Side-chain replacements in a minibinder against a MobA-like NTP transferase domain

A lysine stands out on one helix of this bacterial MobA-like NTP transferase domain-containing protein, offering both a greasy stem and a charged tip. Nearby lie a mostly nonpolar patch and a strand carrying two valines, an arginine and a proline. All structures here were computed, as was every verdict on whether binding rose, fell or held; nothing was measured.

Target sequence: MNKIVGLLLAAGSARRFGGNKLLQRLPDGELIIAASARTLATSTDRCIALIRPDQPQLRHTLTNLGIECIEVIHADEGMGVTLASGVQATHEAAGWLVALGDMPCIKPDTVRAVAKAIRLGADIAAPFHEGQRGHPVGFAARWGEALSVLTGDTGARNILREQANAIVRVPVNDSGCLLDIDTPADLQALSSTQGFA

Starting binder, 80 residues: STPEERAALIDRYLQQALLHILEIAELDPESEFAREAFRRVQELERLLPEGRATPEQAEAFYREVRRGLEEARREAAARQ

Co-folded model of the target and the binder:
Amino acid sequence: MNKIVGLLLAAGSARRFGGNKLLQRLPDGELIIAASARTLATSTDRCIALIRPDQPQLRHTLTNLGIECIEVIHADEGMGVTLASGVQATHEAAGWLVALGDMPCIKPDTVRAVAKAIRLGADIAAPFHEGQRGHPVGFAARWGEALSVLTGDTGARNILREQANAIVRVPVNDSGCLLDIDTPADLQALSSTQGFA
Amino acid sequence: STPEERAALIDRYLQQALLHILEIAELDPESEFAREAFRRVQELERLLPEGRATPEQAEAFYREVRRGLEEARREAAARQ
């Protein structure tokens, strides 16, 4: 049975929180990275987190959740290198769902719907909420060669632009698929909504 | 109606059909109906920019998928 692999991109260097934002806590006390990782891991057949070297607390958090980690030595060169590393490590996958570590509010049903579209034969699938393309983005196995050679900071964005008309649009009622946590104000806004995750 | 309005209506039917197809596949992972219906959504999506799909085709397809979902729901409920 072919596995759909969730790739959690967590090798960014956002310093706006005075440290790694992925280790900040949501209003319910859960770490941002833990929420993002749990949703992806419970909604795909295998989950691999891509992290920077020298992130012992992040790695510890992820491994305690049972999530495999890959250290991306050249993560500073851009998200393309990070994604390519994950694809290279899983070249026999049936497909990949590419998720960001700073998006803790995505519903499991959203992730499962994208994965199901890939299993039904979509080459590329993404959730759409109120007309906007969200995350995670799914890629079928035939994209493995192209993804494995990505470099730079444009990453898969160029593929998605060139393939925009071929992306299977999975409608979801999930504003979390559009919501990355970038600033303390973003995190404070979650306190007023309660019930995320 | 304009070509843009017709395309938007067709697209709305196809998106609603896709939601139903995904639910059918959740209820029955081995559904041949869902697999074939998904292939037909993709085929209709490819025809849309070429002006070769009609609102009537998309609506008829959506109604077929909706009936398939109702049947899948009944079968799932009977298994409980």

The binder engaged through two helices. On the first, Leu22 and Glu26 met target Lys116, while Gln15 and Leu19 rested on target Pro171. On the second, Phe38 covered the patch around target Leu120. Binder Asp11 and Glu45, one from each helix, formed salt bridges with target Arg169. Each variant was made from the best design so far, the incumbent.

The first variant had histidine in place of Val41, a second-helix residue with no steady target contact. The predicted effect on binding was an improvement, and this became the incumbent. His41 made no steady contact either, so the contacts did not explain the gain.

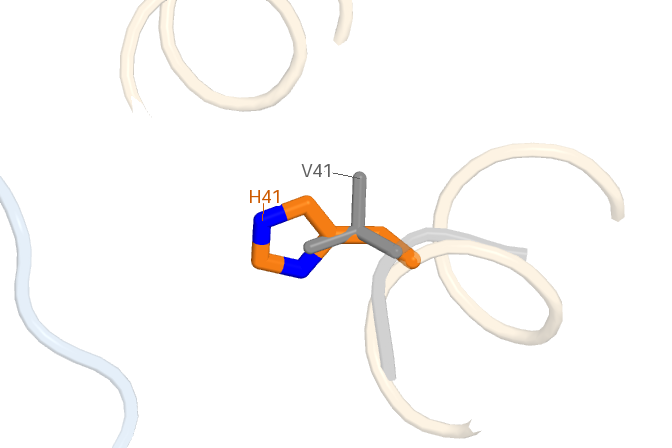
Histidine (orange) in place of Val41 (gray), with no target residue (blue in close-ups) near enough to draw. Throughout, dashed lines are the polar contacts of just the one model drawn; a bond that most other predictions lack is treated as absent in the text.

Next came isoleucine in place of Leu18 and valine in place of Ala34. Leu18 had grazed the target strand from Val168 to Pro171, and Ala34 had brushed target Leu120. Predicted affinity stood below that of the incumbent, which stayed. Ile18 settled against target Pro171, while Val34 remained marginal. Both new residues branch at the beta carbon, which helices tend to dislike, but neither could be blamed alone.

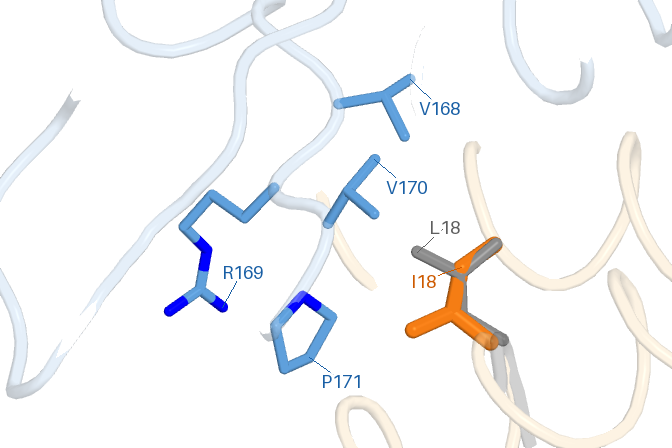
Isoleucine in place of Leu18, beside target Val168 through Pro171.

Tyrosine in place of Gln15, which lay on target Pro171, was evaluated with phenylalanine in place of Gln42, which skimmed target Val168. This binder was predicted to bind far more weakly and was dropped. It could not be placed reliably on the target, so crowding by the two rings was only a guess.

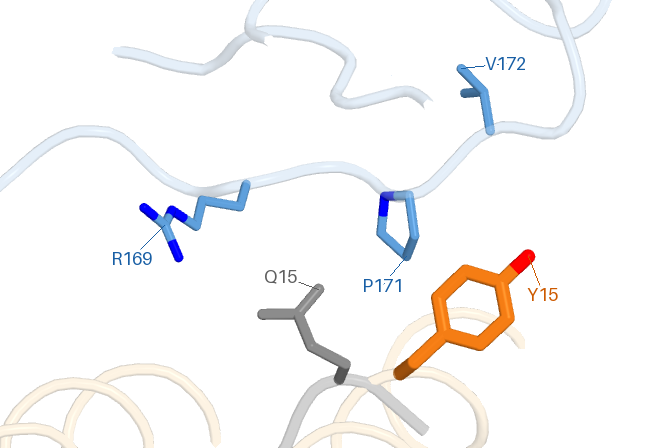
Tyrosine in place of Gln15, near target Arg169, Pro171 and Val172.

The binder then received threonine in place of Ile10 and glutamine in place of Pro49, two positions without lasting target contact. Its computed affinity rose, and both replacements were kept. Thr10 stayed off the target, but Gln49 leaned on target Asn165 and hydrogen-bonded to its backbone. That bond, or the removal of a helical proline, may have helped, though Thr10 could also have contributed.

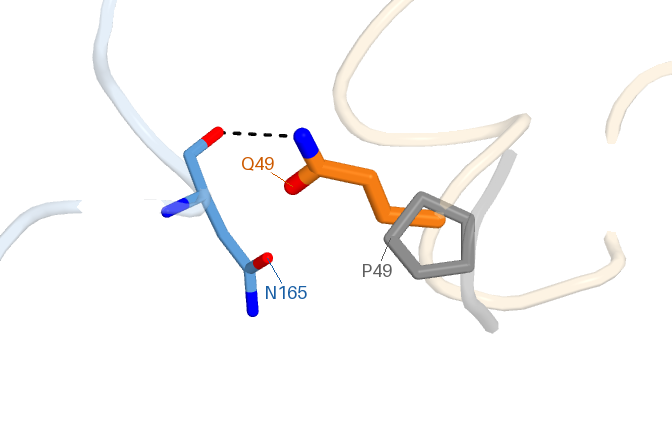
Glutamine in place of Pro49, with target Asn165.

Around the end of the first helix, a variant combined glycine in place of Ala25, methionine in place of Glu26 and aspartate in place of Pro29. Ala25 had touched target Leu120, Glu26 had lain along target Lys116 and paired with its charge, and Pro29, in the loop, had no steady partner. The modelled consequence for complex formation was a gain, and all three were carried forward.

The backbone of Gly25 now hydrogen-bonded to target Lys116, and Asp29 took over the salt bridge. Met26 spread across target Arg112, Ala113 and Lys116, while binder Leu22 reached target Val170. The set plausibly worked by giving the lysine's tip polar partners and its stem a nonpolar cover.

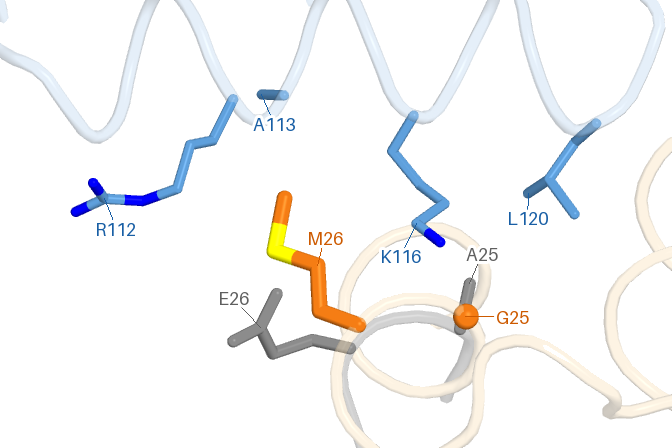
Methionine in place of Glu26 and glycine in place of Ala25, with target Arg112, Ala113, Lys116 and Leu120.

Phenylalanine in place of Gly25, the backbone partner of target Lys116, came with arginine in place of Gln42, which lightly touched target Gly121, Ala122 and Val168. Predicted affinity was reduced, and neither was kept. Phe25 lay against target Lys116, Arg119 and Leu120, and Arg42 against target Val168, but binder Asp29 lost its salt bridge. The added packing apparently did not repay the disturbance around the lysine.

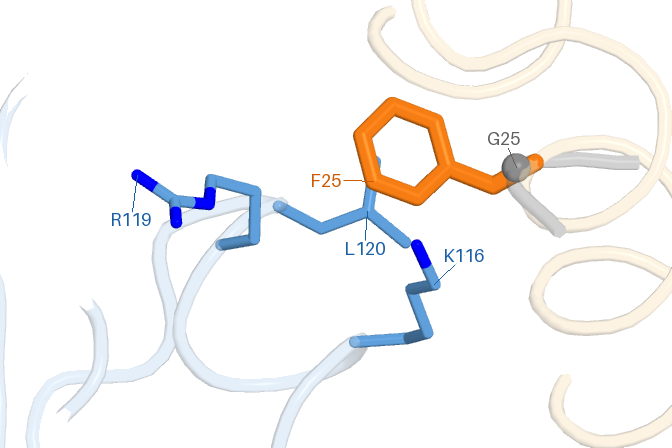
Phenylalanine in place of Gly25, facing target Lys116, Arg119 and Leu120.

Glutamine in place of Gly25 changed that same hydrogen-bonding position on its own. Judged against the incumbent, the computed effect on binding was a large reduction, so glycine stayed. Gln25 contacted target Lys116 and Leu120 without the backbone bond. Binder Leu22 lost target Val170, and Met26 lost target Arg112 and Ala113. A longer side chain here probably propped the first helix out of its close fit.

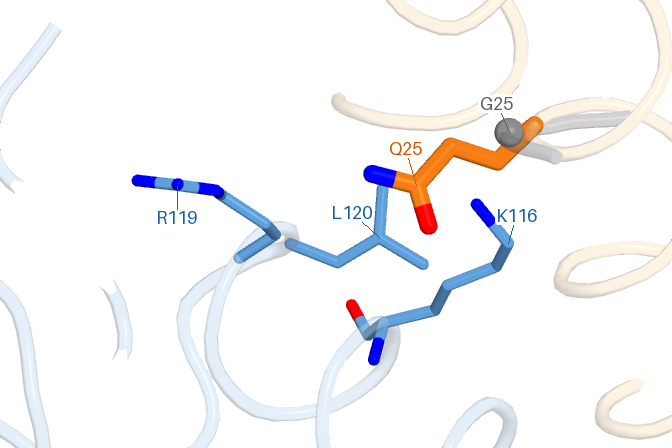
Glutamine in place of Gly25, near target Lys116, Arg119 and Leu120.

Another variant carried glutamate in place of Asp11, arginine in place of Gln15 and leucine in place of Phe38. Their respective target partners had been Arg169, Pro171 and the patch of Leu120, Gly121, Ala122 and Val168. Expected affinity stood about level with that of the incumbent, which was retained. Both salt bridges to target Arg169 disappeared, while Arg15 held the proline and Leu38 most of the patch. New contacts, from binder Leu18 to target Val168 and binder Arg35 to target Arg119 and Leu120, may have compensated.

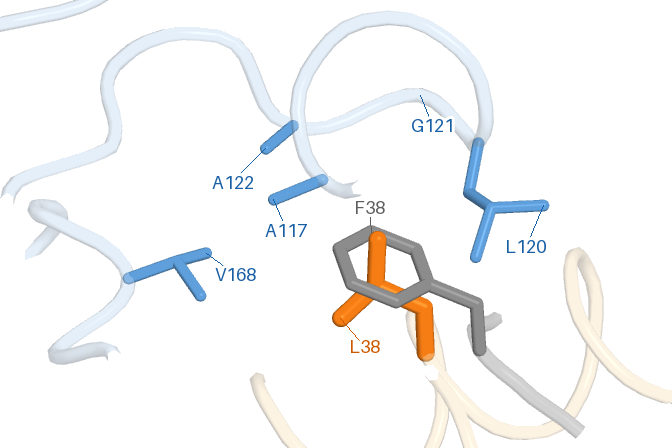
Leucine in place of Phe38, over target Ala117, Leu120, Gly121, Ala122 and Val168.

Methionine in place of Phe38, on that patch, was evaluated with threonine in place of Gln42, at its edge. This binder was predicted to bind about as strongly as the incumbent and did not displace it. Met38 covered target Ala117 and Leu120, Thr42 scarcely reached target Val168, and binder Leu18, Arg35 and Gln49 added packing. The patch seemed to accept nonpolar cover without an aromatic ring.

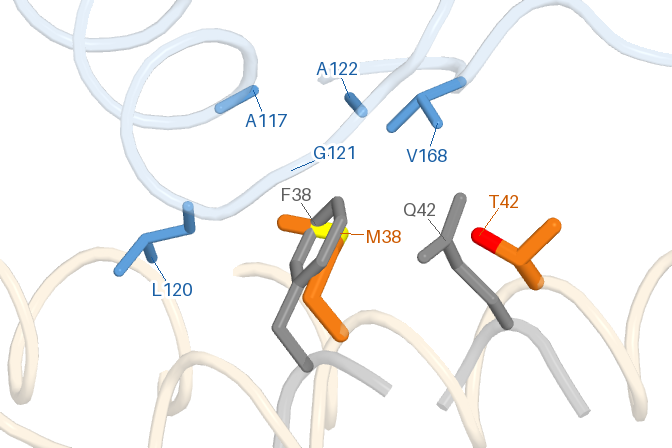
Methionine in place of Phe38 and threonine in place of Gln42, around target Ala117, Leu120 and Val168.

The binder was next modified with glycine in place of Leu18, which grazed the target strand, and leucine in place of Glu45, a salt-bridge partner of target Arg169. Its predicted affinity fell sharply, and the pair was discarded. No dependable bound structure emerged. Since that salt bridge had been lost before without evident cost, suspicion fell more on glycine, which can loosen a helix and leave a cavity.

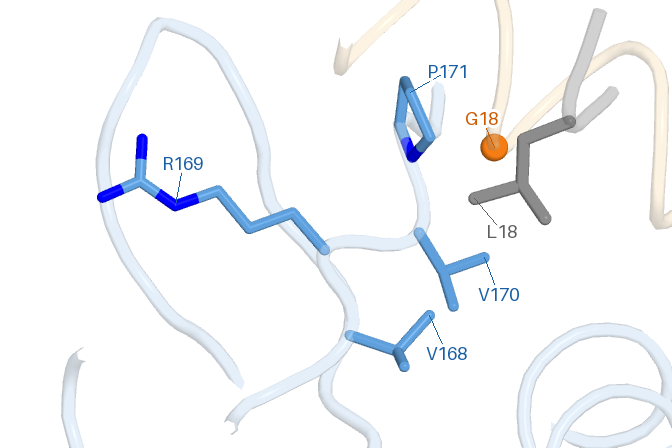
Glycine in place of Leu18, opposite target Val168 through Pro171.

Valine in place of Gln15, glutamate in place of Leu18 and tryptophan in place of Asp29 altered residues that met target Pro171, the target strand and target Lys116, respectively. The computed consequence for complex formation was a heavy loss, leaving the incumbent unchanged. The binding geometry was too uncertain to read. A charge beside nonpolar strand residues and removal of the lysine's acidic partner were both possible causes.

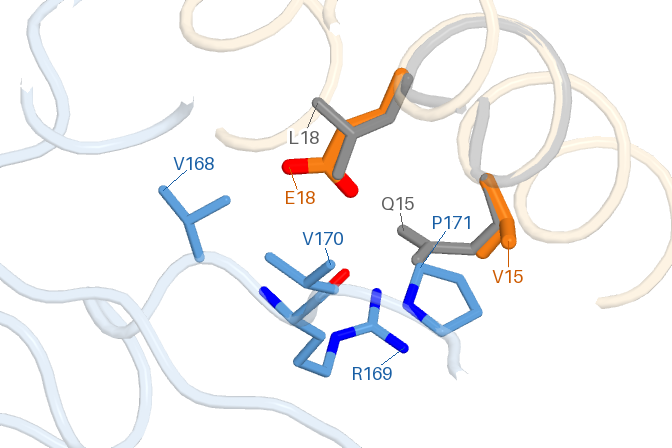
Glutamate in place of Leu18 and valine in place of Gln15, overlaid on the incumbent's pose beside target Val168 through Pro171.

Phenylalanine in place of Leu22 changed a residue nestled against target Lys116, Ala117 and Val170. Modelled affinity was greatly reduced, and leucine stayed. The ring kept target Ala117 and Val170 but traded Lys116 for Leu120, while binder Gln15 left target Pro171 and Met26 left target Ala113. The extra bulk likely shifted the helix.

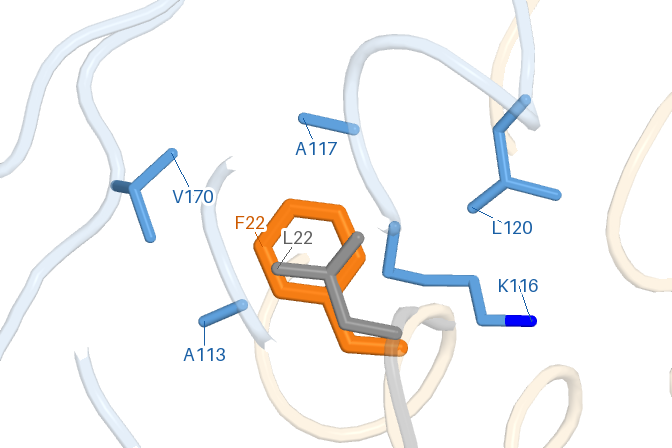
Phenylalanine in place of Leu22, among target Ala113, Lys116, Ala117, Leu120 and Val170.

Tyrosine in place of Gly25 was paired with arginine in place of Gln49; the old residues had hydrogen-bonded to target Lys116 and Asn165, respectively. The predicted effect on binding was a large reduction, and neither was adopted. Arg49 preserved its bond, whereas Tyr25 exchanged its own for packing against target Lys116, Arg119 and Leu120. Binder Leu22 and Met26 shed the same contacts as with Gln25, which pointed again to crowding at position 25.

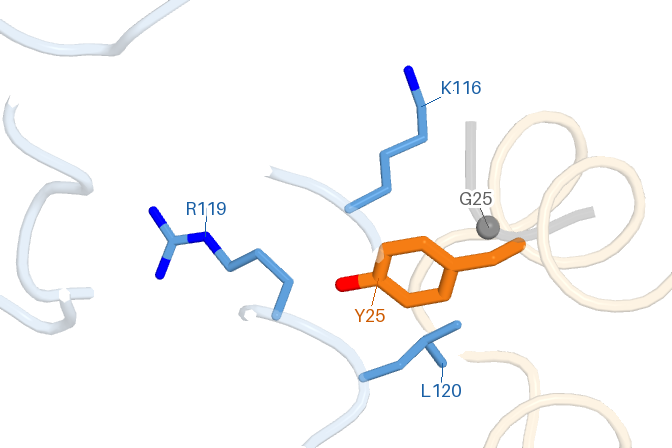
Tyrosine in place of Gly25, with target Lys116, Arg119 and Leu120.

Then came valine in place of Leu19, which rested on target Pro171, and phenylalanine in place of Glu45, which paired with target Arg169. Computed affinity stood roughly level with that of the incumbent, which remained. Val19 still reached the proline, and Phe45 lay against the arginine, where packing perhaps made up for the lost charge pair.

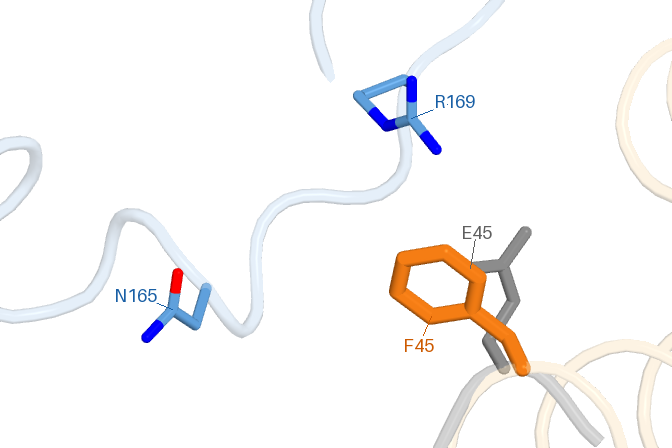
Phenylalanine in place of Glu45, near target Asn165 and Arg169.

Methionine in place of Leu22, the residue against target Lys116, Ala117 and Val170, was evaluated alone. This binder was expected to bind far more weakly and was set aside. Met22 gave up target Ala117 for target Ala113, which binder Met26 no longer touched. As with phenylalanine, being nonpolar was apparently not enough without leucine's compact, branched shape.

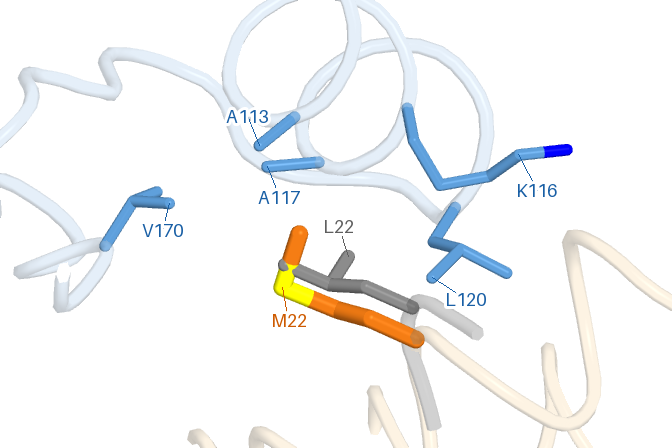
Methionine in place of Leu22, among target Ala113, Lys116, Ala117, Leu120 and Val170.

The best design overall was therefore the fifth variant, carrying Thr10, Gly25, Met26, Asp29, His41 and Gln49. It was predicted to bind far better than the start, with a confidently modelled interface.

Final sequence: STPEERAALTDRYLQQALLHILEIGMLDDESEFAREAFRRHQELERLLQEGRATPEQAEAFYREVRRGLEEARREAAARQ

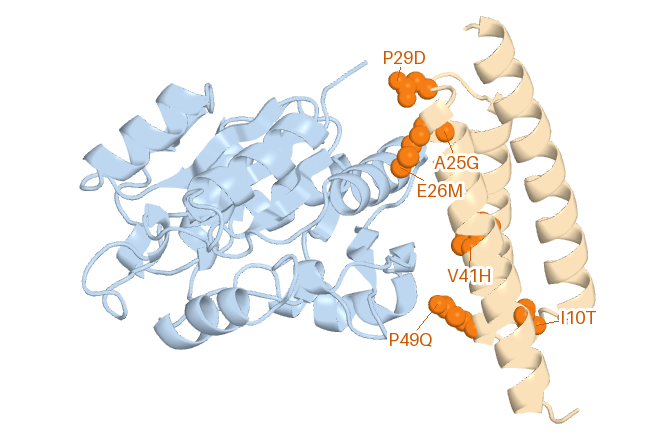
The final complex, with the target pale blue, the binder pale orange and side chains that differ from the start as orange spheres.

The predictions favored a binder fitted closely around target Lys116. Leucine at 22 and glycine at 25 had the clearest support, from single replacements. Nonpolar Met26 and acidic Asp29 were favored as part of a group, as was Gln49, which donated a hydrogen bond to the backbone of target Asn165. His41 helped for reasons the contacts did not show.

Elsewhere the predictions were more permissive, at least in combination: binder position 38 took phenylalanine, leucine or methionine over target Leu120, position 19 took leucine or valine on target Pro171, and position 45 took glutamate or phenylalanine beside target Arg169. They disfavored long or aromatic side chains at 25, phenylalanine or methionine at 22, paired aromatics at 15 and 42, and every variant that gave up Leu18, however light its contact with the target had looked.